# A nanobody against ribosomal protein bS16: a residue-by-residue walkthrough

The target is bS16, a protein of the bacterial small ribosomal subunit. The binder is a nanobody, a single antibody domain that reaches its target mainly through three loops, CDR1, CDR2 and CDR3. Nothing here has been made or tested at the bench; every structure and every effect on binding is a computer prediction.

Target sequence: MAVRIRLKRMGRKNRAFYRICAFDAREERDGRSIEQLGTYDPMEKEESKKVVLKRERIEYWISVGAKPTETVASILKKNKILFKK

Starting design: QVQLVETGGGLVQTGGSLRLSCKASGRTDITIAMGWFRQAPGKERDFVAKILWSIGHPTYADSVKGRFTISRDNASNMVYLLMNNLKPEDTAVYYCAAIVVLSYGFEKESDYDYWGQGTQVTVSS

In silico complex, binder last:
């Protein structure tokens, strides 16, 4: 099973809020996630609270071959989860 | 900087057991995973087992599943490889290795940042 780590939009039309989730790569954009790995609230005023990560679960999924989208990879990098080139 | 020192290698008869130990020191607070590789003469280093540091989740190469057990002790910064039912084809230098920067996958030599000096395991007929 190929797994992607991507954002799932959860907020209302004018109030974006995202879950960071593991998905089966064949699942449609709005499909069911395998696991919630964190949240991203772009409208949160306090920078340290914009992103909440379940780091151990993210590490697990990466260790078994899950691939983050470019957007998720950027979020992880900004939050000190670094990847080799 | 992480330093790794393996111990516990030696000579053992077919069907026997050995327990390898790896002591990690230095900046061990940044360790994501640790693993064991082995290298027989004239061959590349092959993946044996890995363990995620935070949750203790183990993964094994198919050739050792059911015979080898990887474990870790966070308090002592130790990683162990218990090798049961050893076979002559298990003869190799065994290396402890650590990941401190994530890679997309944890089973290739290139995924590991730090390496020990190796310990010889010889399984006689």

Residues are numbered sequentially along each chain as shown, not by an antibody scheme.

The starting design sits on a helix of the target (E56 to S63), the loop after it (G65 to P68) and a stretch near the C-terminal end (I81 to K84). From CDR1, I32 rests against the target's E59. In CDR2, L52, I55 and H57 lean on the target's Y60, S54 and I55 meet its E56, and the K50 side chain hydrogen-bonds to the backbone of its S63.

CDR3 covers the rest. V101 and L102 lie along the target's C-terminal stretch, with L102 also reaching I62. Y104 spans K67, P68 and F83, F106 covers I62 and S63, and D113 forms a salt bridge with K84. Each variant below is compared with the template, meaning the best design so far.

## 1. S54->Y + S103->Q

S54, in CDR2, is a small residue against the target's E56. S103, in CDR3, only grazes the target's I62 and K84. Both replacements are larger.

The variant ranks far lower than the template, which stays as it is. The model no longer settles on a reliable placement, so there are no new contacts to read. Added bulk may be hard to fit in one or both places, but the pair does not show which.

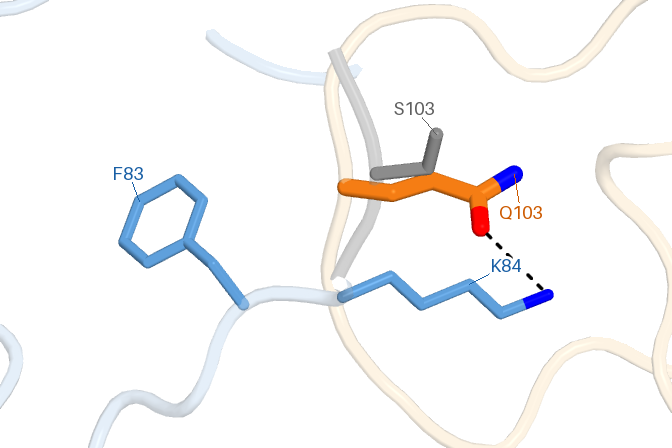
S103->Q in close-up, with the old side chain in gray, the new one in orange and the target's F83 and K84 in blue. These views use one predicted model apiece and draw its polar contacts as dashes; only those that persist from model to model count as bonds in the text.

## 2. V101->P + L102->F

These CDR3 neighbours both lie on the target's C-terminal stretch. V101 touches L82, F83 and K84, and its backbone hydrogen-bonds to K84. L102 touches I62 and F83 and shares backbone hydrogen bonds with L82 and K84.

Computed binding goes down sharply, and the template is kept. The binding pose becomes uncertain. Proline stiffens a chain and limits its backbone hydrogen bonding, which probably suits this strand-like pairing badly; the part played by phenylalanine cannot be separated out.

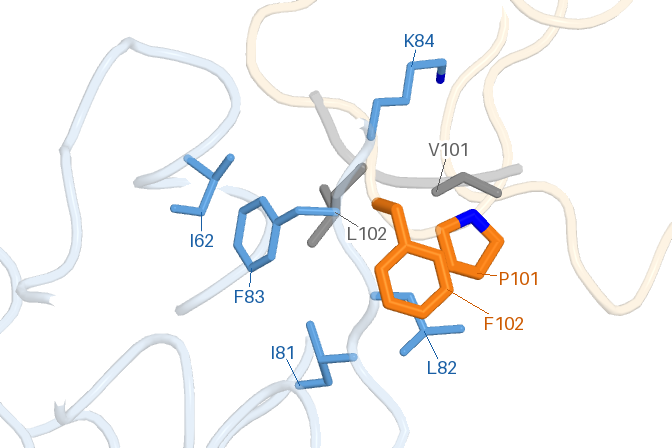
L102->F and V101->P, with the variant laid onto the earlier design's pose, beside the target's I62, I81, L82, F83 and K84.

## 3. L102->V

Here L102 changes alone. It still sits against the target's I62 and F83, with its backbone paired to L82 and K84. Valine is also nonpolar, but shorter.

The modelled interface deteriorates badly, and L102 stays in the template. No trustworthy arrangement comes out of the prediction. Valine can keep the nonpolar character but not the reach, so the likely inference is that this spot needs leucine's length.

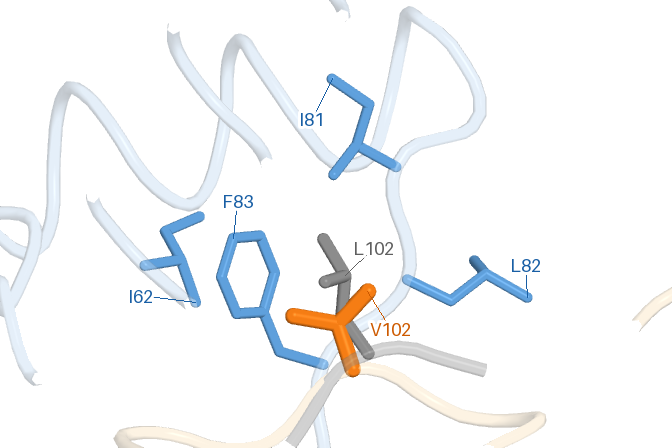
L102->V in close-up, with the target's I62, I81, L82 and F83.

## 4. K50->Q + H57->F

Both positions are in CDR2. The K50 side chain hydrogen-bonds to the backbone of the target's S63, and H57 lies against the target's Y60. Glutamine can still hydrogen-bond but carries no charge; phenylalanine stays aromatic but loses histidine's polar nitrogens.

This pair is predicted to weaken binding greatly, so the template does not change. The complex is no longer placed with confidence. Each replacement looks moderate on paper, and the contacts do not explain the size of the drop or say which one causes it.

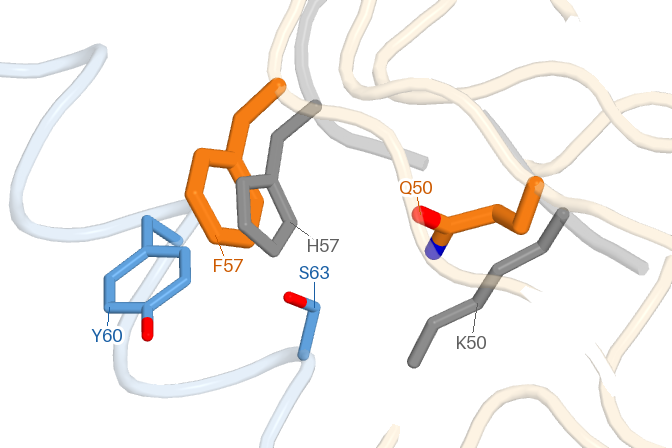
H57->F and K50->Q in close-up, with the target's Y60 and S63.

## 5. I55->V

I55, in CDR2, rests on the target's helix, touching E56 and Y60. Valine is the same kind of side chain with one carbon fewer.

The variant ranks far lower, and I55 remains. Once again the model cannot commit to a pose. Since this is the only change, the loss belongs to it, and the lost carbon probably matters for filling the space beside Y60.

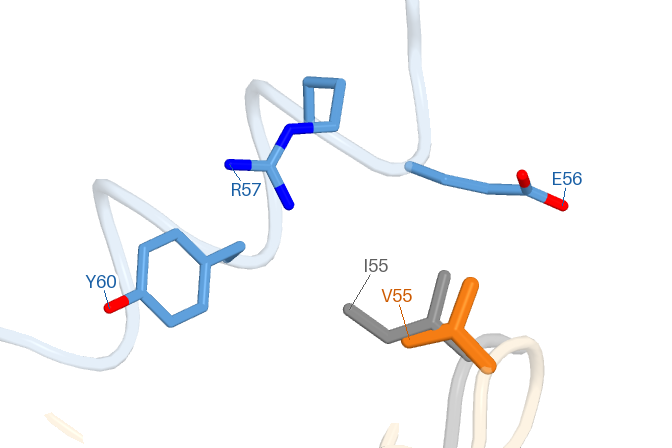
I55->V in close-up, with the target's E56, R57 and Y60.

## 6. F106->M

F106, in CDR3, covers the target's I62 and S63. Methionine is nonpolar too, but slimmer and more flexible, and it has no ring.

Computed binding goes up, and M106 is carried forward in the template. M106 itself keeps only S63. Its neighbours gain instead: L102 now also meets the target's E59, and Y104 reaches I62. A plausible reading is that the less bulky side chain gives them room to settle closer.

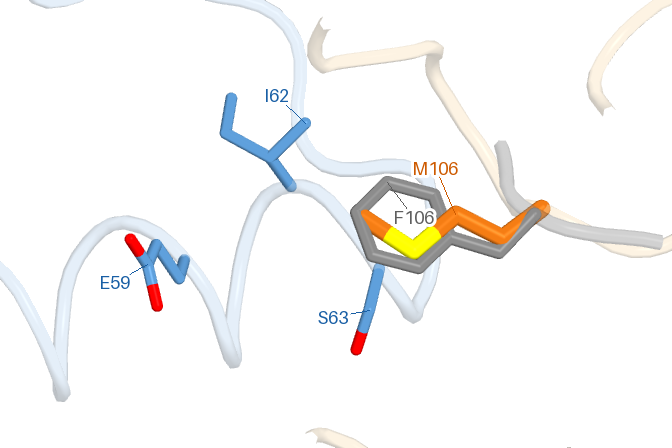
F106->M in close-up, with the target's E59, I62 and S63.

## 7. L102->F + D113->N

In the new template L102 touches the target's E59, I62 and F83 and keeps its backbone bonds to L82 and K84. D113 holds K84 through a salt bridge. Phenylalanine is bulkier than leucine, and asparagine is close to aspartate in size but uncharged.

The modelled interface deteriorates severely, and the template stands. No dependable pose remains. Asparagine cannot form the salt bridge with the positive K84, which is a likely part of the loss, although the phenylalanine may be just as much to blame.

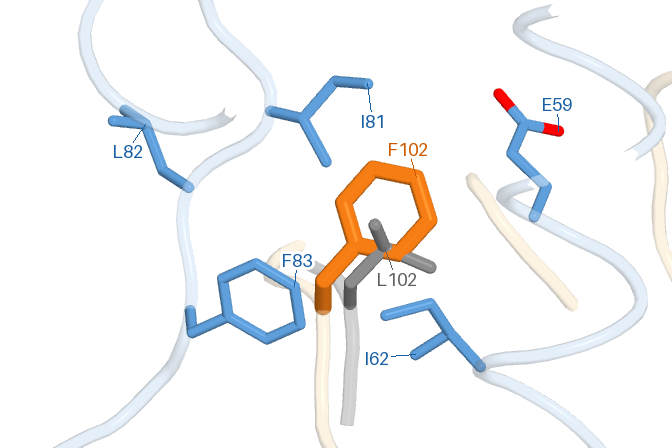
L102->F in close-up, with the target's E59, I62, I81, L82 and F83.

## 8. L52->F + S110->T

L52, in CDR2, sits against the target's Y60 and S63. S110, in CDR3, only brushes K84. One replacement swaps a branched nonpolar chain for a flat ring; the other adds a methyl group.

The variant is predicted to bind far more weakly, and neither replacement is kept. The predicted placement falls apart. L52 has much the larger contact to lose, so a ring that fits poorly there is the likelier cause, but the pair leaves this unproven.

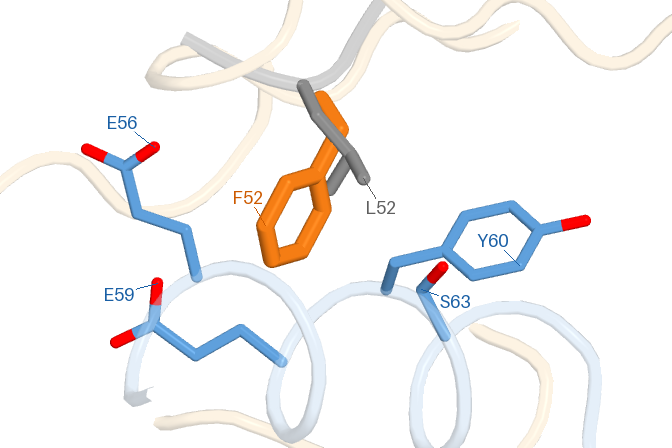
L52->F in close-up, with the target's E56, E59, Y60 and S63.

## 9. S54->R + G105->P

In the template S54 touches the target's E56 and hydrogen-bonds to its E59. G105, in CDR3, shares a backbone hydrogen bond with the target's I62. Arginine brings a positive charge towards two glutamates; proline brings rigidity.

The variant ranks lower, a clear step down but not a collapse, and the template is retained. R54 does form a salt bridge with E59, though it also lies close to the target's like-charged R55. P105 loses the bond to I62 and only skims S63, while K50 loses its hydrogen bond to S63. Y104 shifts from I62 and P68 towards S63, V64 and G65. The new salt bridge apparently does not pay for these losses.

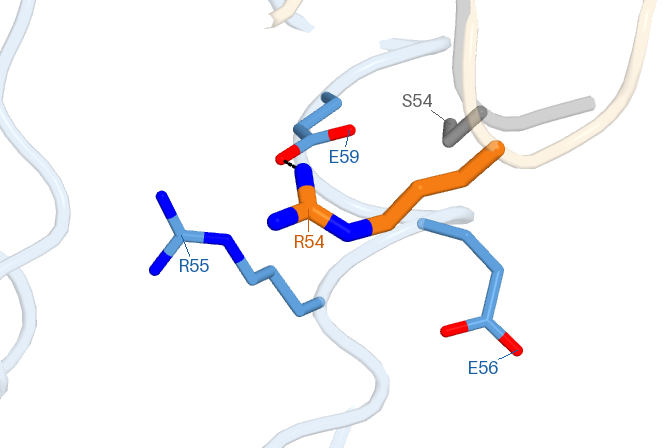
S54->R in close-up, with the target's R55, E56 and E59.

## 10. S110->N

S110 changes alone here, from one small polar residue to a somewhat larger one. It lies at the edge of the interface, just brushing the target's K84.

Computed binding is essentially unchanged, and S110 stays in the template. N110 brushes K84 just as lightly, and the one gain is elsewhere, where I32 meets the target's E59. A position with so little contact probably has little influence when the replacement is also polar and modest in size.

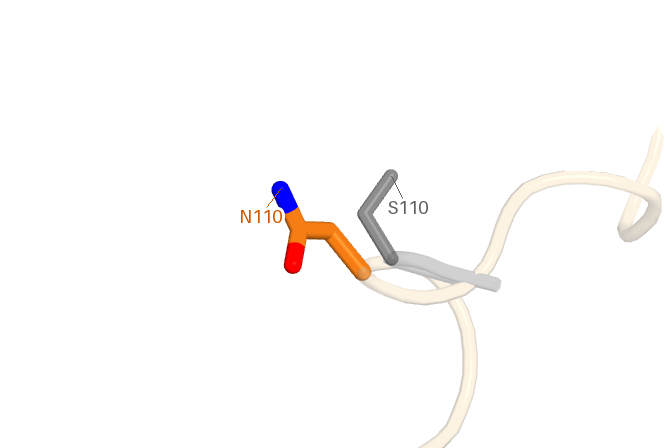
S110->N in close-up, with no target residue near enough to be drawn.

## 11. Y104->E

Y104, in CDR3, has a broad contact in the template, covering the target's I62, K67, P68 and F83. Glutamate swaps the aromatic ring for a negative charge, which could in principle attract K67.

The replacement is predicted to impair binding severely, and Y104 stays. The model finds no position it can support. Any attraction to K67 is evidently not enough in the prediction, and the contacts alone do not show why the drop is so large.

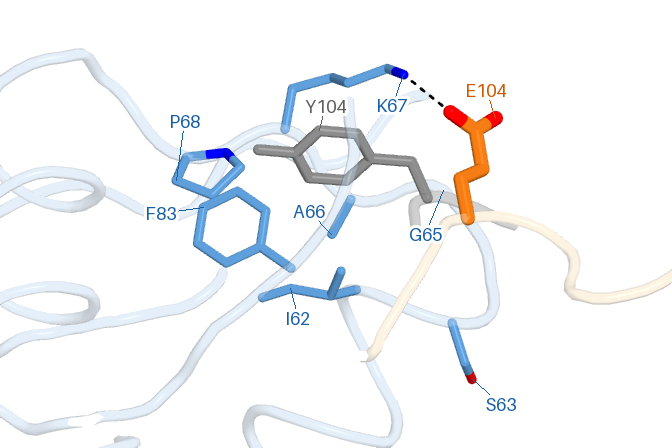
Y104->E in close-up, with the target's I62, S63, G65, A66, K67, P68 and F83.

## 12. I99->L + M106->F

I99, in CDR3, lightly grazes the target's K84. M106 touches S63. This variant reshapes one nonpolar side chain and puts phenylalanine back at 106.

It ranks level with the template, which is left alone. F106 recovers I62 alongside S63, and I32 gains E59, but S54 loses its hydrogen bond to E59 and L102 loses its contact there. Gains and losses seem to balance, so the preference for methionine at 106 may be mild or may depend on the residue at 99.

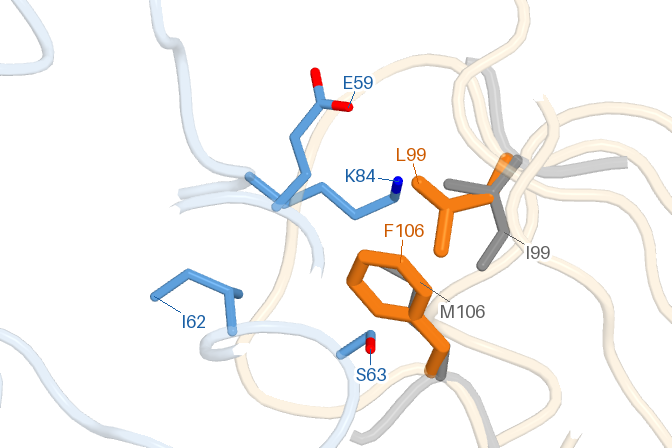
M106->F and I99->L in close-up, with the target's E59, I62, S63 and K84.

## 13. Y104->A + D111->G

Y104 still spans the target's I62, K67, P68 and F83. D111, further along CDR3, has a backbone hydrogen bond to K84. Alanine keeps almost nothing of the tyrosine, and glycine makes the chain more flexible.

Computed binding falls steeply, and both original residues remain. The pose is lost. Alanine is too small to cover the same surface, a probable cause, but a looser loop at 111 could contribute as well.

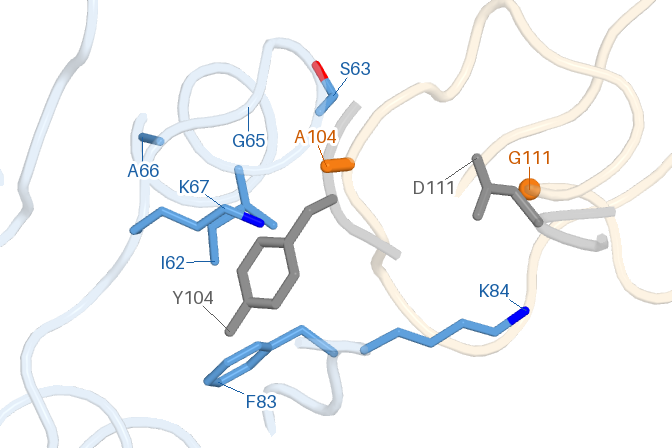
Y104->A and D111->G in close-up, with the target's I62, S63, G65, A66, K67, F83 and K84.

## 14. S54->G + I99->T

S54 touches the target's E56 and hydrogen-bonds to E59, and I99 grazes K84. Glycine removes the serine side chain altogether, and threonine makes position 99 more polar.

The modelled interface deteriorates, though not drastically, and the template is kept. G54 merely skims E56 and has no bond to E59, while T99 touches K84 as lightly as before. The lost hydrogen bond is the most visible change and a reasonable suspect, though threonine's share is unknown.

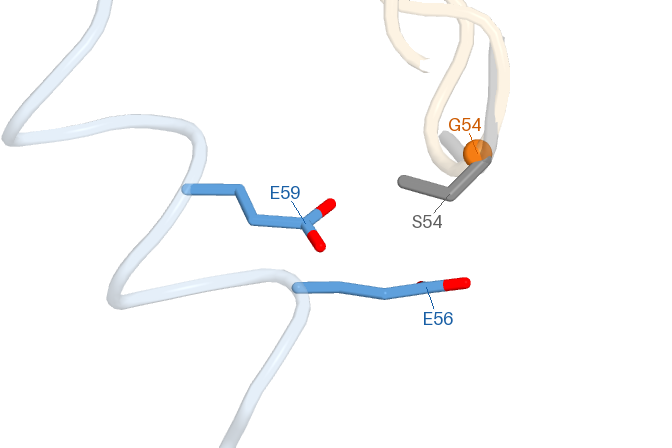
S54->G in close-up, with the target's E56 and E59.

## 15. S110->V + D111->M

S110 brushes the target's K84, and the backbone of D111 hydrogen-bonds to it. Both replacements are nonpolar, and the second also removes a negative charge.

The variant ranks far lower, and the template does not move. No pose is predicted with any assurance. Trading polar and acidic groups for greasy ones near a positive lysine is probably unfavourable, but the two changes cannot be told apart.

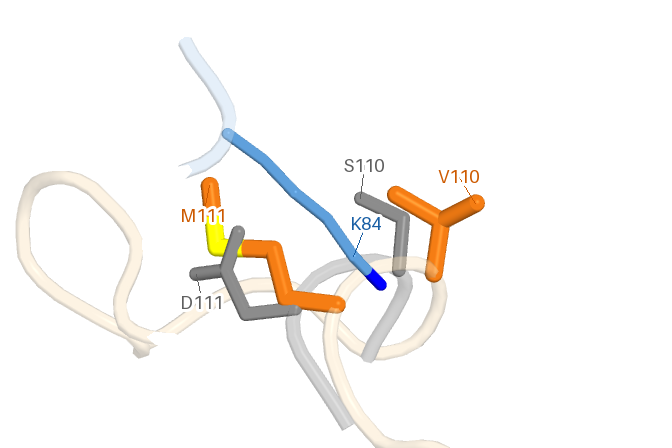
D111->M and S110->V in close-up, with the target's K84.

## 16. S103->A + Y104->R

S103 lightly touches the target's I62 and K84. Y104 covers I62, K67, P68 and F83. Alanine drops a hydroxyl, and arginine puts a long positive chain near K67.

The pair is predicted to strengthen binding, and both A103 and R104 enter the template. A103 now rests firmly against K84, while R104 touches only G65 and K67. Arginine beside a like-charged lysine is not an obvious gain, so the better-seated alanine may account for some of it; the contacts do not settle the matter.

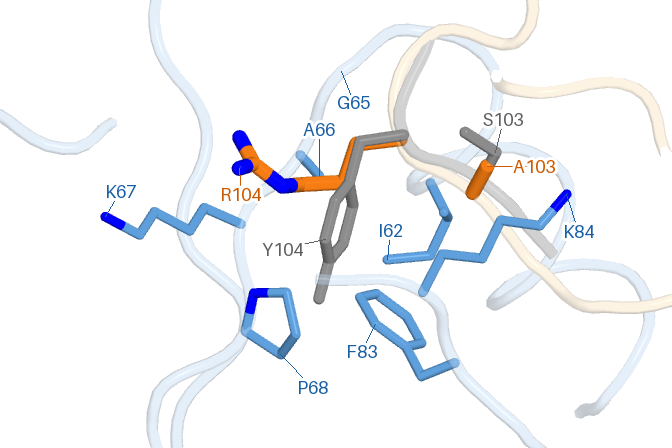
Y104->R and S103->A in close-up, with the target's I62, G65, A66, K67, P68, F83 and K84.

## 17. I99->L + R104->I

In this template I99 has no steady contact with the target, and R104 rests on G65 and K67. Leucine is a near twin of isoleucine. Isoleucine at 104 is shorter than arginine and uncharged.

Computed binding goes up again, and L99 and I104 join the template. I104 keeps the same two neighbours, G65 and K67. Elsewhere K50 now also leans on S63, and L102 reaches I81. Removing a positive charge next to K67 probably helps, though L99 changes at the same time and may contribute indirectly.

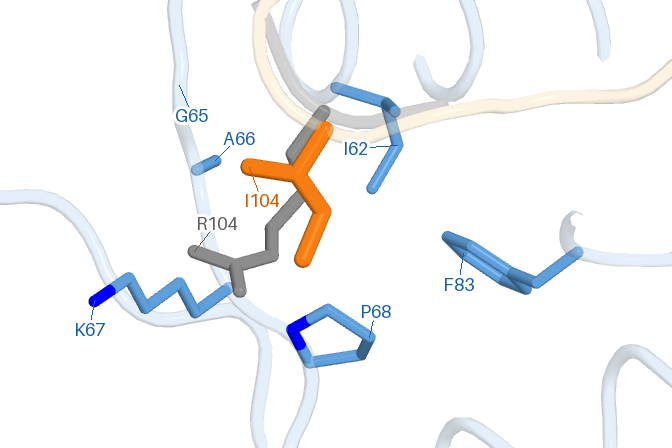
R104->I in close-up, with the target's I62, G65, A66, K67, P68 and F83.

## 18. L102->G

L102 now touches the target's E59, I62, I81 and F83, and its backbone pairs with L82 and K84. Glycine leaves the backbone but takes away the whole side chain.

The replacement is predicted to weaken binding drastically, and L102 stays. The model gives no placement worth trusting. With no side chain, nothing can fill the space among those four residues, which is the simplest explanation.

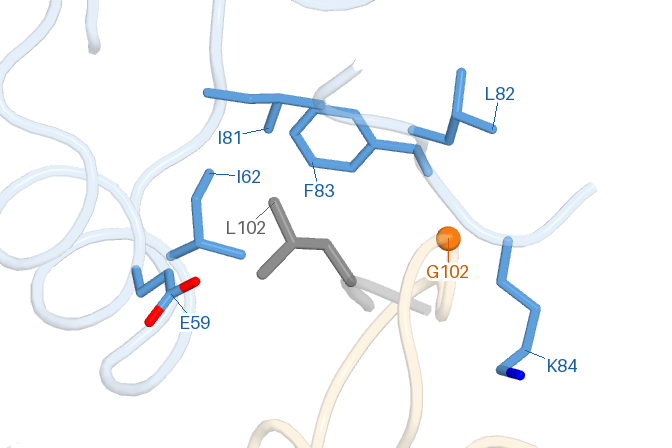
L102->G, with the variant laid onto the earlier design's pose, beside the target's E59, I62, I81, L82, F83 and K84.

## 19. L52->P

L52 sits against the target's Y60 and S63 in CDR2. Proline is nonpolar as well, but compact and rigid.

The variant ranks far lower, and L52 is retained. P52 has no steady contact with the target. I32 loses E59, K50 no longer leans on S63, and S54 lets go of E56. CDR3 gains some contacts, with L102 meeting S63 and I104 meeting F83 and sharing a backbone hydrogen bond with K84. These do not compensate, perhaps because the rigid proline disturbs how CDR2 lies on the helix.

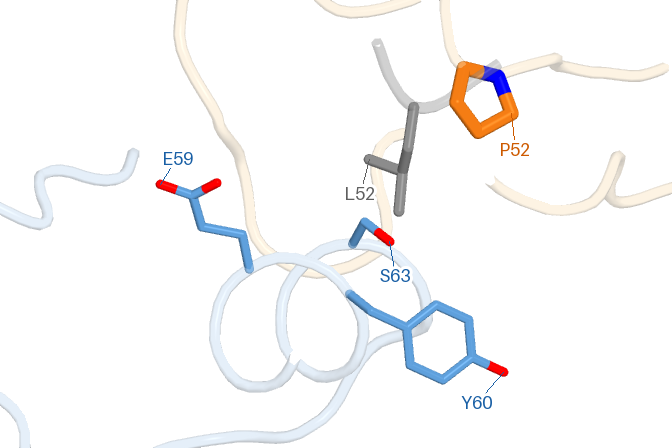
L52->P in close-up, with the target's E59, Y60 and S63.

## The best design

The overall best is the template as it stands after I99->L + R104->I. It differs from the starting design by I99->L, S103->A, Y104->I and F106->M, all in CDR3, and it ranks far higher than the start, with a confidently predicted interface.

Final design: QVQLVETGGGLVQTGGSLRLSCKASGRTDITIAMGWFRQAPGKERDFVAKILWSIGHPTYADSVKGRFTISRDNASNMVYLLMNNLKPEDTAVYYCAALVVLAIGMEKESDYDYWGQGTQVTVSS

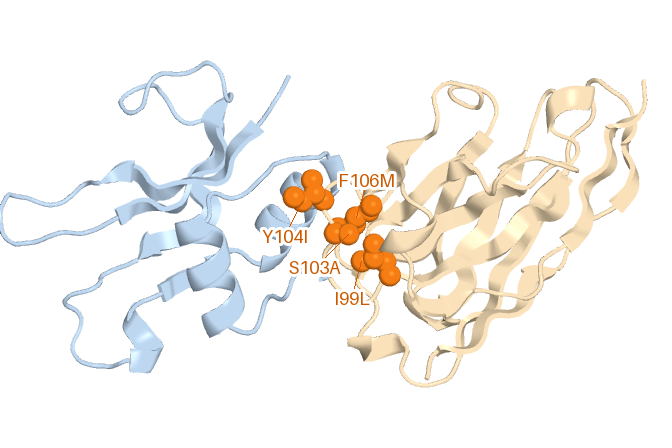
The whole final complex, with the target in pale blue, the binder in pale orange and the side chains that differ from the start as orange spheres.

## What this target wants from a binder

The predictions favor a nonpolar core with a few well-placed polar contacts around it. L102 is the clearest anchor. It fills the space among the target's E59, I62, I81 and F83, and valine or glycine there, each tested alone, is heavily penalized. Phenylalanine also fails, but only in company with other changes.

On the helix, the predictions favor I55 and L52 against Y60. Even valine is too small at 55, and proline is a poor choice at 52; phenylalanine at 52 is doubtful. Position 54 seems to want a small polar residue near E56 and E59, since tyrosine, arginine and glycine all rank lower, each alongside a second change. K50, H57 and D113 are best left alone, as their only replacements came in losing pairs. For D113, the negative charge facing K84 is a sensible reason.

At 104, near G65 and K67, a mid-sized nonpolar residue is favored. Glutamate alone fails, alanine fails with a partner, and arginine gained only alongside A103. Methionine at 106 improves on phenylalanine in the starting design, though the later near-tie makes that preference less firm. Small alanine at 103 looks favorable, and 110 tolerates asparagine.

The things to avoid are shortening the core side chains, placing proline in the contacting loops, and counting on a new salt bridge to repay contacts lost elsewhere.